# Side-chain replacements in an antibody Fv modelled against PhnA

This site on PhnA, a protein from unclassified Deltaproteobacteria, posed a problem of mixed charge. Its helices and loops presented arginines, carboxylates and exposed backbone close together, so a side chain that complemented one group risked repelling its neighbour.

Target sequence: MARGLDRHRERLEALSLLGKNLTRRAGAKCELCEGTVGKVAALEIPPLPEEPEIERCALLCESCHRVVDGGRLSPDDLRFLETSAWSDLPVVQVMSVRLLRRLAEDSVHWASSLLDSLYLSPEVEEWLKAK

Starting Fv: VH: QVQLQQSGAELVKPGASVKLSCKASGYTFTDYAMYWVKQRPGQGLEWIGEILPRRASTNFNEKFKSKATLTVDKSSSTAYMQLSSLTSEDSAVYYCTRMNYRDYWGQGTLVTVSA VL: DIQMTQSPASLSVSVGETVTITCRASENINNKLAWYQQKQGKSPQLLVYAASSLRDGVPSRFSGSGSGTQYSLKINSLQSEDFGSYYCQHYSVTTITFGGGTKLEIK

A model of the two together, with the target as the first chain:
């Protein structure tokens, strides 16, 4: 019990320390939709490494945070994936592909077409295999 | 192949609590929110709340915020809803559902609160 | 919070008739509206999402329409298997609101 709480607190502290660097990388914008409205916050993108790594974190607005976590998708609101899926940042491409796969499962045809055209680096492919 | 299997009917006394389960299979449990819906006999559907299994974050219909507690067990792909301080108003069928643009529903769990 | 007012509450109709069910939102919901069908003794099933998009496998006699605060579900040439209850639903990122429902009874 006490050890689990201490490890949780240590992880949150490590994420906070990454916050300045993450905000600089993101240009203070949501790294998925590039929106500037509202608050953005760091999110670790699974699978989680033993220690938090900036390469596996994204700065996201509240709405993108929720959809990445499994919240309900609205395809018309997610057209930004047509841009984010081509990101040079592996974490952004991973999030984008996971969302596109969920849209494609729901028969959203533009998402299926985009998935068919994407080039995925070995790093991104390996990340997507691990859940 | 997506299936949501709910626990069996409950007969409970007023003032007690009950914990309902919803076991998911056929999809990646942590990728989709789980929703809970109430339907009293002969009545309409009411949204109770949602849980996002990856981080166990929740959102509730304000009407149910003090009535329902939502949890998950990621290792068994099972969502739970606990209903507290039961009254006759809580007698209903309760559904778990994955509501995206392709929906999947459990078969419903009947809860009967009887003195 | 958004209120959804659905009408009529019930309707008695004959096979072959055309039925329209309406749903009014208390504010603009930008087509974030779904329609569900619930046959007696069964779980609800999605018919329409995004106001007018039919879920795969739903017969073409069903159609959704509307925008802003006013939405409708139309059933052309009603079949005996269409009886049951119908619900509109507003959905947002964090919340869901169902309409009060329409019980469709075969006359």
């Amino acid at each position: 019990m006490a050890r689990g709480l201490d490890r949780h607190r240590e992880r949150l502290e490590a994420l906070s320390l990454l916050g300045k660097n993450l905000t600089r990388r993101a240009g203070a914008k949501c790294e998925l939709c590039e929106g500037t409205v509202g608050k953005v916050a760091a999110l670790e993108i699974p699978p989680l490494p033993e220690e938090p790594e900036i390469e596996r974190c994204a700065l996201l607005c509240e709405s993108c945070h929720r959809v990445v976590d499994g919240g309900r998708l609205s395809p018309d609101d997610l057209r930004f994936l047509e841009t984010s899926a081509w990101s040079d940042l592996p974490v952004v491409q991973v999030m984008s592909v996971r969302l596109l796969r969920r849209l494609a499962e729901d028969s959203v045809h533009w998402a299926s077409s985009l998935l068919d055209s994407l080039y995925l680096s070995p790093e991104v492919e390996e990340w997507l295999k691990a859940k | 192949q997506v299936q949501l299997q709910q626990s069996g009917a409950e007969l409970v006394k007023p003032g007690a609590s009950v914990k309902l389960s919803c076991k998911a299979s056929g999809y990646t449990f942590t990728d989709y929110a789980m929703y809970w819906v109430k339907q009293r006999p002969g009545q309409g559907l009411e949204w109770i709340g949602e849980i996002l299994p990856r981080r166990a974050s929740t959102n509730f219909n304000e009407k149910f915020k003090s009535k329902a507690t939502l949890t998950v067990d990621k290792s068994s792909s099972t969502a739970y809803m606990q209903l507290s301080s039961l009254t006759s108003e809580d007698s209903a069928v309760y559904y778990c559902t994955r509501m995206n643009y392709r929906d999947y529903w459990g078969q419903g769990t009947l809860v009967t609160v009887s003195a | 919070d958004i209120q959804m007012t659905q009408s009529p509450a019930s309707l008695s109709v004959s096979v072959g008739e055309t039925v329209t069910i309406t749903c009014r939102a208390s504010e603009n919901i930008n087509n974030k509206l779904a329609w569900y069908q619930q046959k007696q003794g069964k779980s609800p099933q999605l018919l329409v999402y995004a106001a007018s998009s039919l879920r795969d496998g739903v017969p073409s006699r069903f159609s959704g329409s509307g925008s802003g605060t006013q939405y409708s579900l139309k059933i052309n040439s009603l079949q005996s298997e269409d009886f049951g209850s119908y619900y509109c639903q507003h959905y947002s990122v964090t919340t869901i609101t169902f309409g009060g429902g329409t019980k469709l009874e075969i006359k």

All structures and binding changes described here were computational predictions, not observations. The prefixes H: and L: mark the binder's heavy and light chains, each numbered sequentially, and unprefixed residues belong to the target. Each candidate was made from, and compared with, the best design so far, termed the reference.

## H:D31K

H:Asp31, in CDR-H1, formed a salt bridge with Lys131 and hydrogen-bonded through its backbone to Arg102. The binder bearing H:D31K was predicted to hold the target less well than the reference. Its pose was uncertain, but placing a positive charge near these basic residues was plausibly unfavourable.

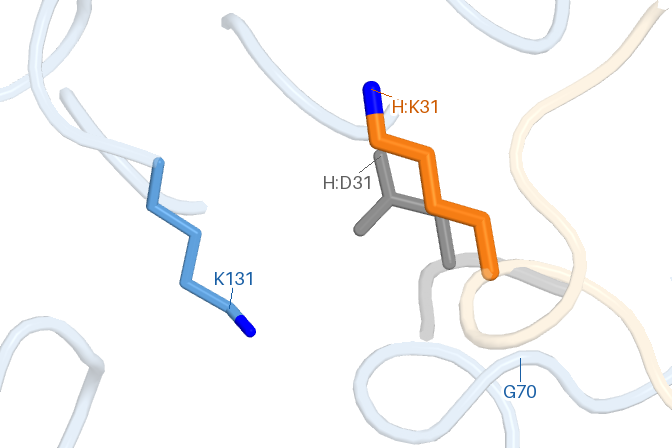
H:D31K near Gly70 and Lys131, with the old side chain gray, the new one orange and target residues blue. Dashes in these pictures mark polar contacts in a single prediction; some don't hold up in repeat predictions, and the text doesn't count them.

## H:N100R

H:Asn100, in CDR-H3, hydrogen-bonded to Asp106 and the Leu73 backbone. With H:N100R included, the binder was expected to underperform the reference by a wide margin. No reliable pose emerged. Although arginine could in principle pair with Asp106, its length and charge may have been ill suited to a position flanked by Arg72 and Arg102.

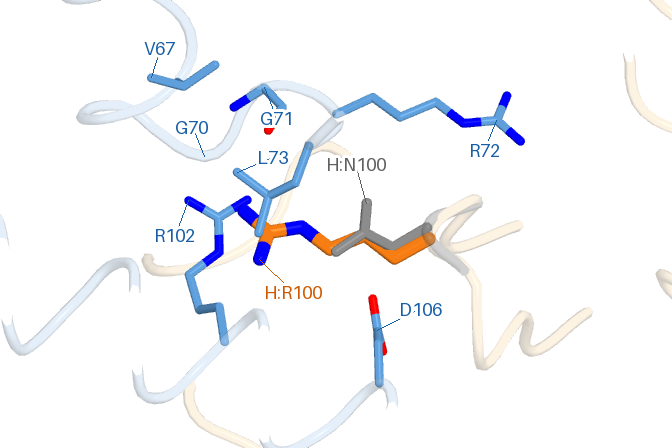
H:N100R laid onto the earlier design's pose, among Arg72, Leu73, Arg102 and Asp106.

## H:N100S

Serine was next substituted for the same asparagine bridging Leu73 and Asp106. Relative to the reference, H:N100S made the Fv a better predicted binder, and it was carried forward. H:Ser100 kept the bond to Asp106 but not that to Leu73, while the H:Arg102 backbone gained a bond to Asp106. The compact hydroxyl may have let the loop settle against this carboxylate.

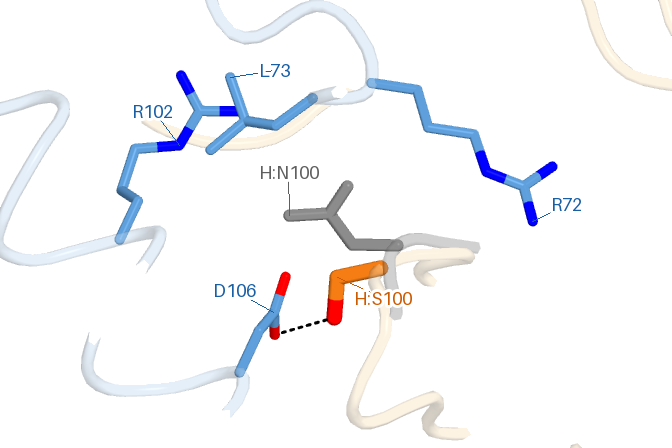
H:N100S with Arg72, Leu73, Arg102 and Asp106.

## H:L52M/H:R102Q/L:V93Y

H:Leu52 in CDR-H2 lay against Asp69, and L:Val93 in CDR-L3 against Arg66. H:Arg102 in CDR-H3 bonded to the Glu105 backbone and, through its own backbone, to Asp106. There was reason to expect much weaker binding from the three replacements together. The complex could not be modelled with confidence. Crowding by the tyrosine was conceivable, but no single replacement could be blamed.

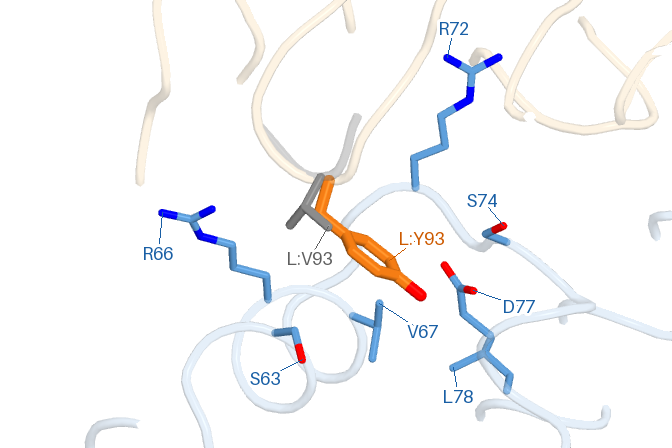
L:V93Y and its surroundings, including Ser63, Arg66, Arg72 and Asp77.

## L:I96W

L:Ile96, in CDR-L3, only grazed Arg72. The model indicated severely impaired binding for L:I96W. No dependable pose was obtained. An indole can stack on arginine, but there was probably too little room for one here.

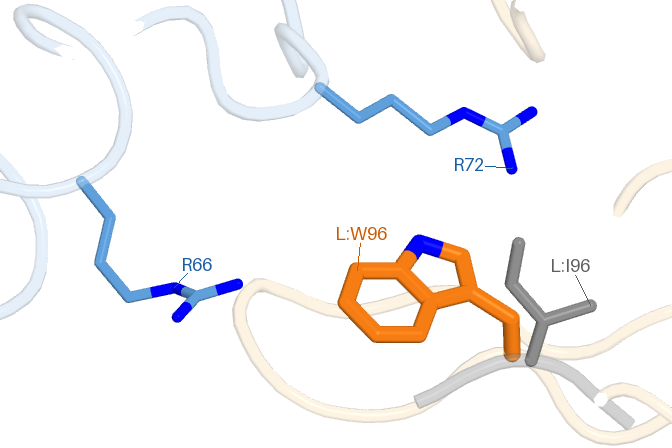
L:I96W with Arg66 and Arg72.

## H:Y32N

H:Tyr32, in CDR-H1, rested against Arg102 and hydrogen-bonded to Glu105. When H:Y32N was made, the binder was predicted to bind far worse. Its placement was unresolved. Asparagine, although polar, presumably lacked both the ring surface to cover Arg102 and the reach to meet Glu105.

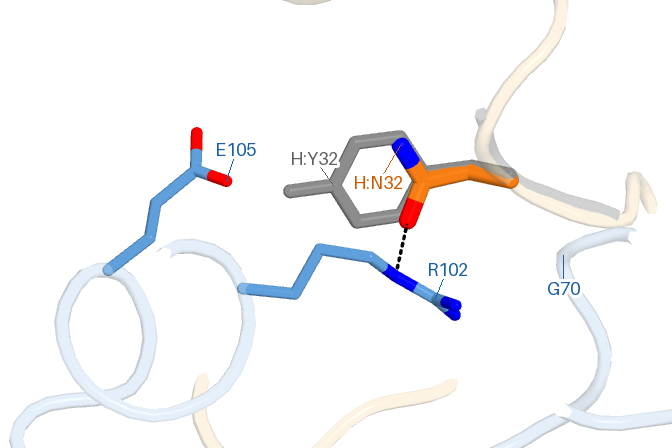
H:Y32N with Gly70, Arg102 and Glu105.

## H:R55G/H:S100R

H:Arg55, in CDR-H2, formed a salt bridge with Asp69, touched Leu43 and bonded to the Glu44 backbone; H:Ser100 bonded to Asp106. The binder bearing both replacements was predicted to adhere far more weakly than the reference. No trustworthy pose resulted. Glycine could not supply the salt bridge, but arginine at position 100 had already fared badly alone, so the cost of H:R55G remained unknown.

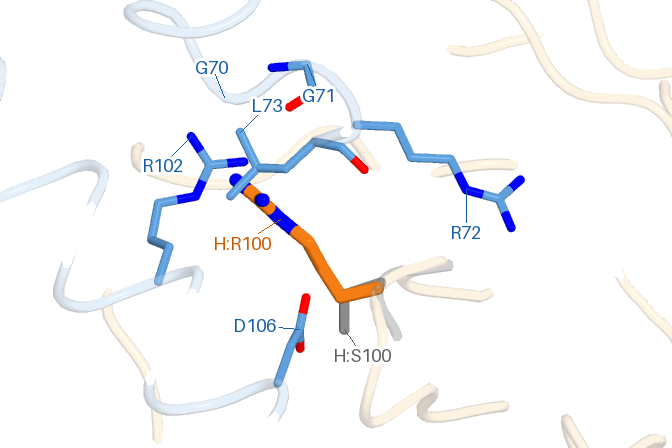
H:S100R laid onto the earlier design's pose, among Arg72, Leu73, Arg102 and Asp106.

## H:R54S

H:Arg54, in CDR-H2, contacted Pro46 and bonded to the Val68 backbone. With H:R54S included, the binder was expected to track the reference closely, and the replacement was not kept. Serine bonded to the Asp69 backbone instead, suggesting that a short, neutral donor could serve here.

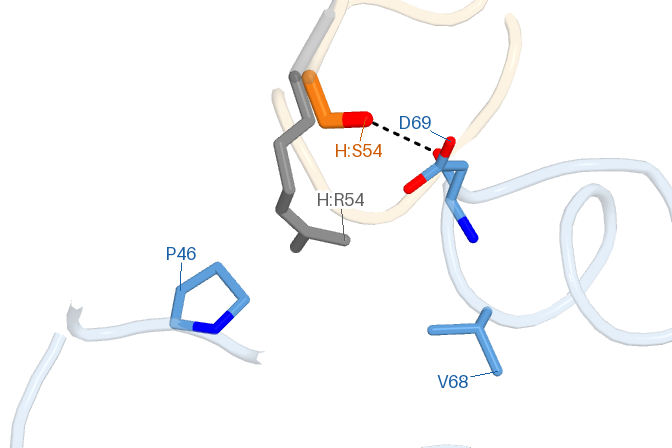
H:R54S with Pro46, Val68 and Asp69.

## H:R102K/L:Y91Q

H:Arg102 engaged Glu105 and Asp106, while L:Tyr91 in CDR-L3 leaned on Arg72. These replacements gave a roughly equivalent predicted binder, and the reference stood. H:Lys102 kept only the backbone bond to Asp106. L:Gln91 both touched and hydrogen-bonded to Arg72, which H:Met99 now also contacted, but L:Val93 and L:Thr94 lost Arg66. Gains and losses may have cancelled.

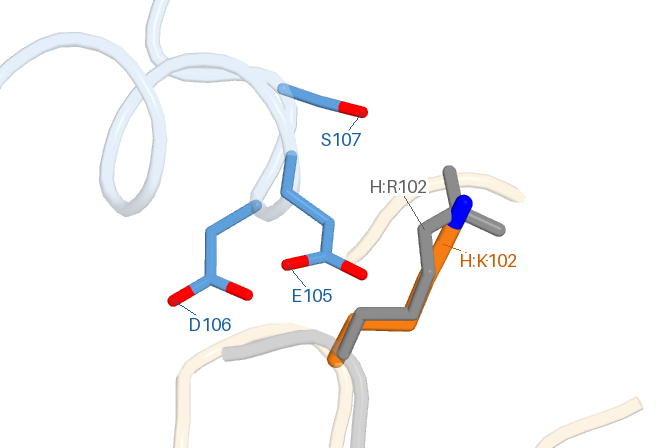
H:R102K with Glu105, Asp106 and Ser107.

## H:D31H

In the current reference, H:Asp31 showed only its backbone bond to Arg102. There was reason to expect H:D31H to weaken binding greatly. The pose was indeterminate, and the old contact did not explain the loss, since histidine offers the same backbone. As with lysine, removing an acid near Arg102 may have mattered.

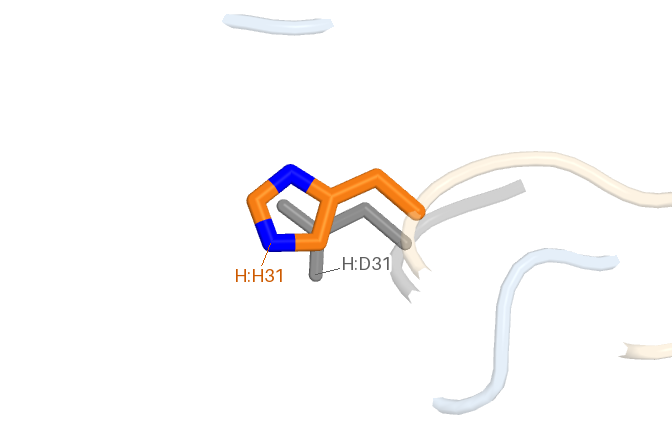
H:D31H, with no target residue close enough to be drawn.

## H:Y32V

H:Tyr32, still contacting Arg102 and Glu105, was replaced by valine. The model reported greatly impaired binding for H:Y32V. It gave no credible arrangement of the complex. Since short polar and short hydrophobic side chains had both fared poorly, tyrosine's combination of ring and distal hydroxyl appeared important.

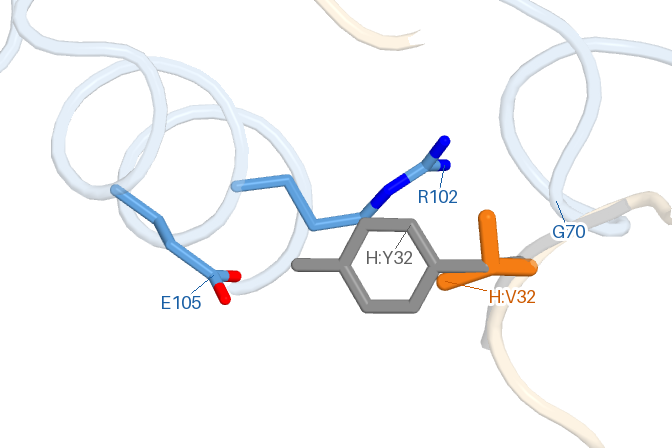
H:Y32V with Gly70, Arg102 and Glu105.

## H:R54K/L:V93E

H:Arg54 contacted Pro46 and the Val68 backbone, and L:Val93 touched Arg66. Once both were replaced, the binder was predicted to bind better, and it became the reference. H:Lys54 kept the Val68 bond and lay against Asp69, whereas L:Glu93 made no persistent target contact. Longer-range attraction between the glutamate and Arg66 was possible, but the contacts did not clearly explain the gain.

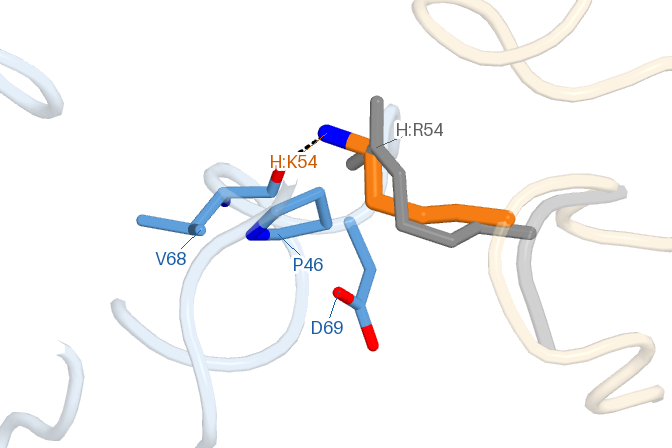
H:R54K with Pro46, Val68 and Asp69.

## H:L52I/H:Y101A/L:D56E

H:Leu52 touched Asp69. H:Tyr101 in CDR-H3 lay against Pro75 and Asp106, bonding to the latter through its backbone, and L:Asp56 in CDR-L2 bonded to Ser107. The binder bearing all three replacements was predicted to hold the target better than the reference, which it succeeded.

H:Ile52 spread across Arg66, Asp69, Gly70 and Gly71, H:Ala101 made only glancing contacts, and L:Glu56 touched Ser107 and bonded to His109. H:Arg98 gained a salt bridge with Asp106 and H:Tyr35 met Arg72, while H:Arg55 lost Leu43 and Glu44. A closer fit over the glycines and the glutamate's longer reach may have helped, although neither was isolated.

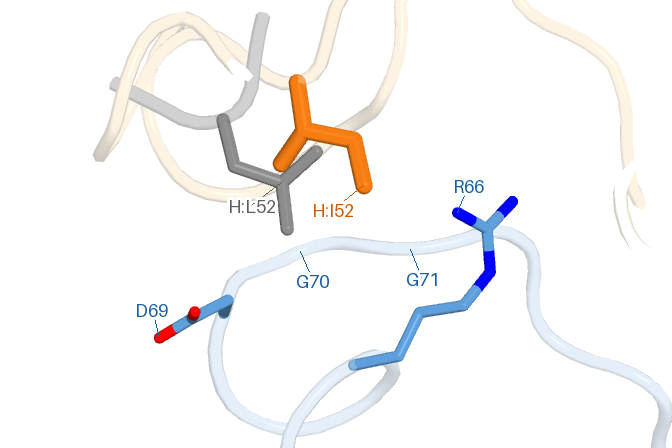
H:L52I with Arg66, Asp69, Gly70 and Gly71.

## H:S100N/H:A101P/L:Y49M

H:Ser100 now bonded to both Asp106 and the Leu73 backbone, H:Ala101 brushed Pro75, Asp106 and Val108, and the framework residue L:Tyr49 rested on Pro75. With these replacements included, the binder was expected to underperform the reference.

H:Asn100 contacted Arg72 and Leu73 but lacked the Asp106 bond, and L:Met49 scarcely reached Pro75. L:Glu56 also lost its bond to His109. Together these losses may have outweighed the contacts of H:Pro101 with Leu73, Pro75 and Asp106, and a new bond from L:Glu93 to Ser63.

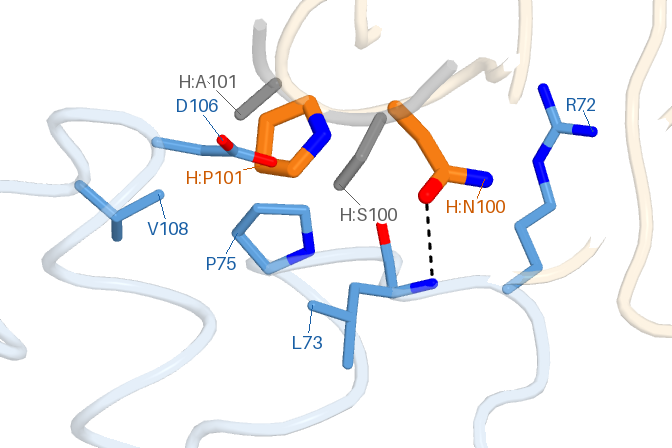
H:S100N/H:A101P with Arg72, Leu73, Pro75, Asp106 and Val108.

## H:K54R

H:Lys54 bonded to the Val68 backbone and touched Asp69. Restoring arginine gave an equivalent predicted binder, so lysine was retained. H:Arg54 bonded to the backbones of both residues, and CDR-H1 made further contact with Arg102. The position thus appeared tolerant, which pointed indirectly to L:V93E as the source of the earlier paired gain.

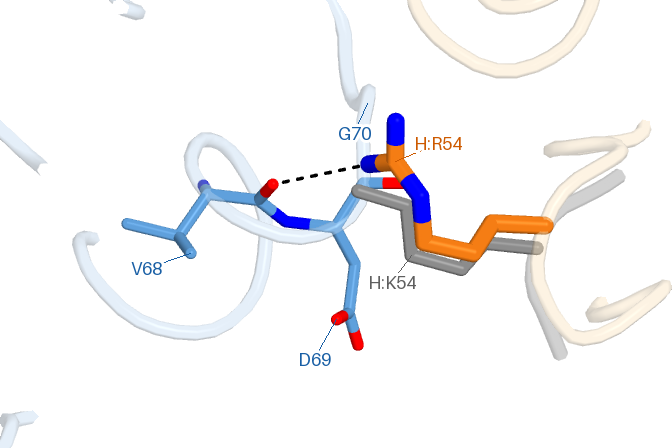
H:K54R with Val68, Asp69 and Gly70.

## H:S100Q/L:E56D/L:T95S

H:Ser100 bonded to Leu73 and Asp106, L:Glu56 engaged Ser107 and His109, and L:Thr95 in CDR-L3 had no lasting target contact. There was reason to expect neither stronger nor weaker binding from this combination, and it was not adopted.

H:Gln100 kept both bonds and lay against Arg72 and Leu73, suggesting that a longer neutral donor could fit. L:Asp56 lost His109, and L:Ser95 remained out of contact. New bonds from the H:Met99 backbone to Arg72 and from L:Glu93 to Ser63 may have compensated.

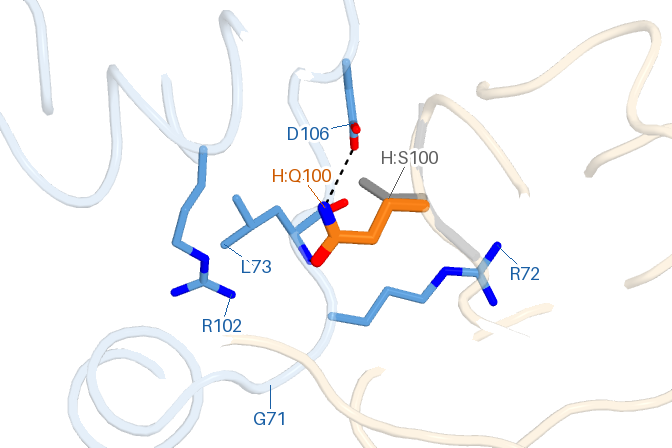
H:S100Q with Gly71, Arg72, Leu73, Arg102 and Asp106.

## H:R102Q

H:Arg102 now lay against Asp106 and bonded to Ser107. The model indicated improved binding for H:R102Q, which was carried forward. Glutamine kept only the Asp106 contact. CDR-H1 engaged the target's Arg102 more closely and H:Ser100 settled against Leu73, while H:Tyr35 and L:Gln89 lost Arg72.

These shifts did not clearly explain the gain, although less positive charge may have suited an arginine-rich site. The result also suggested that the earlier loss with H:L52M/H:R102Q/L:V93Y arose from the other two replacements.

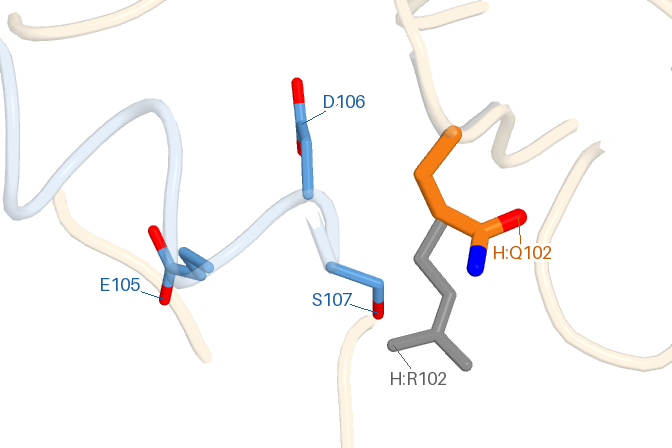
H:R102Q with Glu105, Asp106 and Ser107.

## Final design and preferences of the site

The best design overall carried H:L52I/H:R54K/H:N100S/H:Y101A/H:R102Q/L:D56E/L:V93E. It was predicted to bind far better than the starting Fv, with a confidently modelled interface.

Final Fv: VH: QVQLQQSGAELVKPGASVKLSCKASGYTFTDYAMYWVKQRPGQGLEWIGEIIPKRASTNFNEKFKSKATLTVDKSSSTAYMQLSSLTSEDSAVYYCTRMSAQDYWGQGTLVTVSA VL: DIQMTQSPASLSVSVGETVTITCRASENINNKLAWYQQKQGKSPQLLVYAASSLREGVPSRFSGSGSGTQYSLKINSLQSEDFGSYYCQHYSETTITFGGGTKLEIK

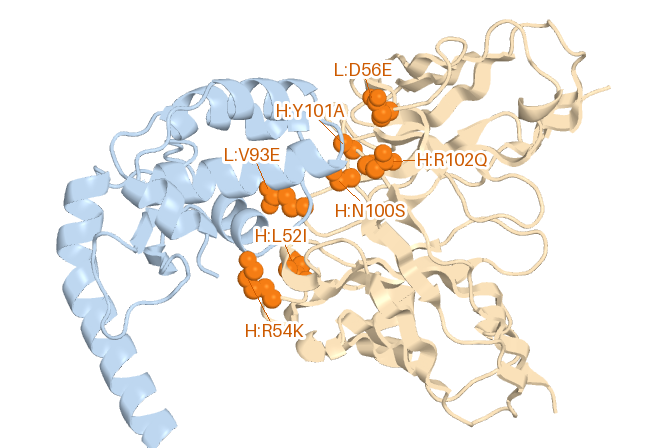
The final complex, with the target pale blue, the binder pale orange and side chains that differ from the start as orange spheres.

The predictions favoured H:Asp31 and H:Tyr32 facing Arg102, with the tyrosine also reaching Glu105. They favoured a neutral donor to Asp106 at H:100, with serine best supported, and glutamine over arginine at H:102. H:Ile52 over Gly70 and Gly71, a small H:Ala101, L:Glu56 at His109 and L:Glu93 beside Ser63 and Arg66 were supported only in combinations. H:54 accepted arginine, lysine or serine.

The final model also relied on salt bridges from H:Arg55 to Asp69, H:Arg98 to Asp106 and L:Lys32 to Asp77, on backbone pairing of H:Ala33 with Gly70, and on L:Tyr49 and L:Tyr91 covering Pro75 and Arg72, respectively. None of these was tested alone. The predictions argued against lysine or histidine at H:31, short side chains at H:32, arginine at H:100 and tryptophan at L:96.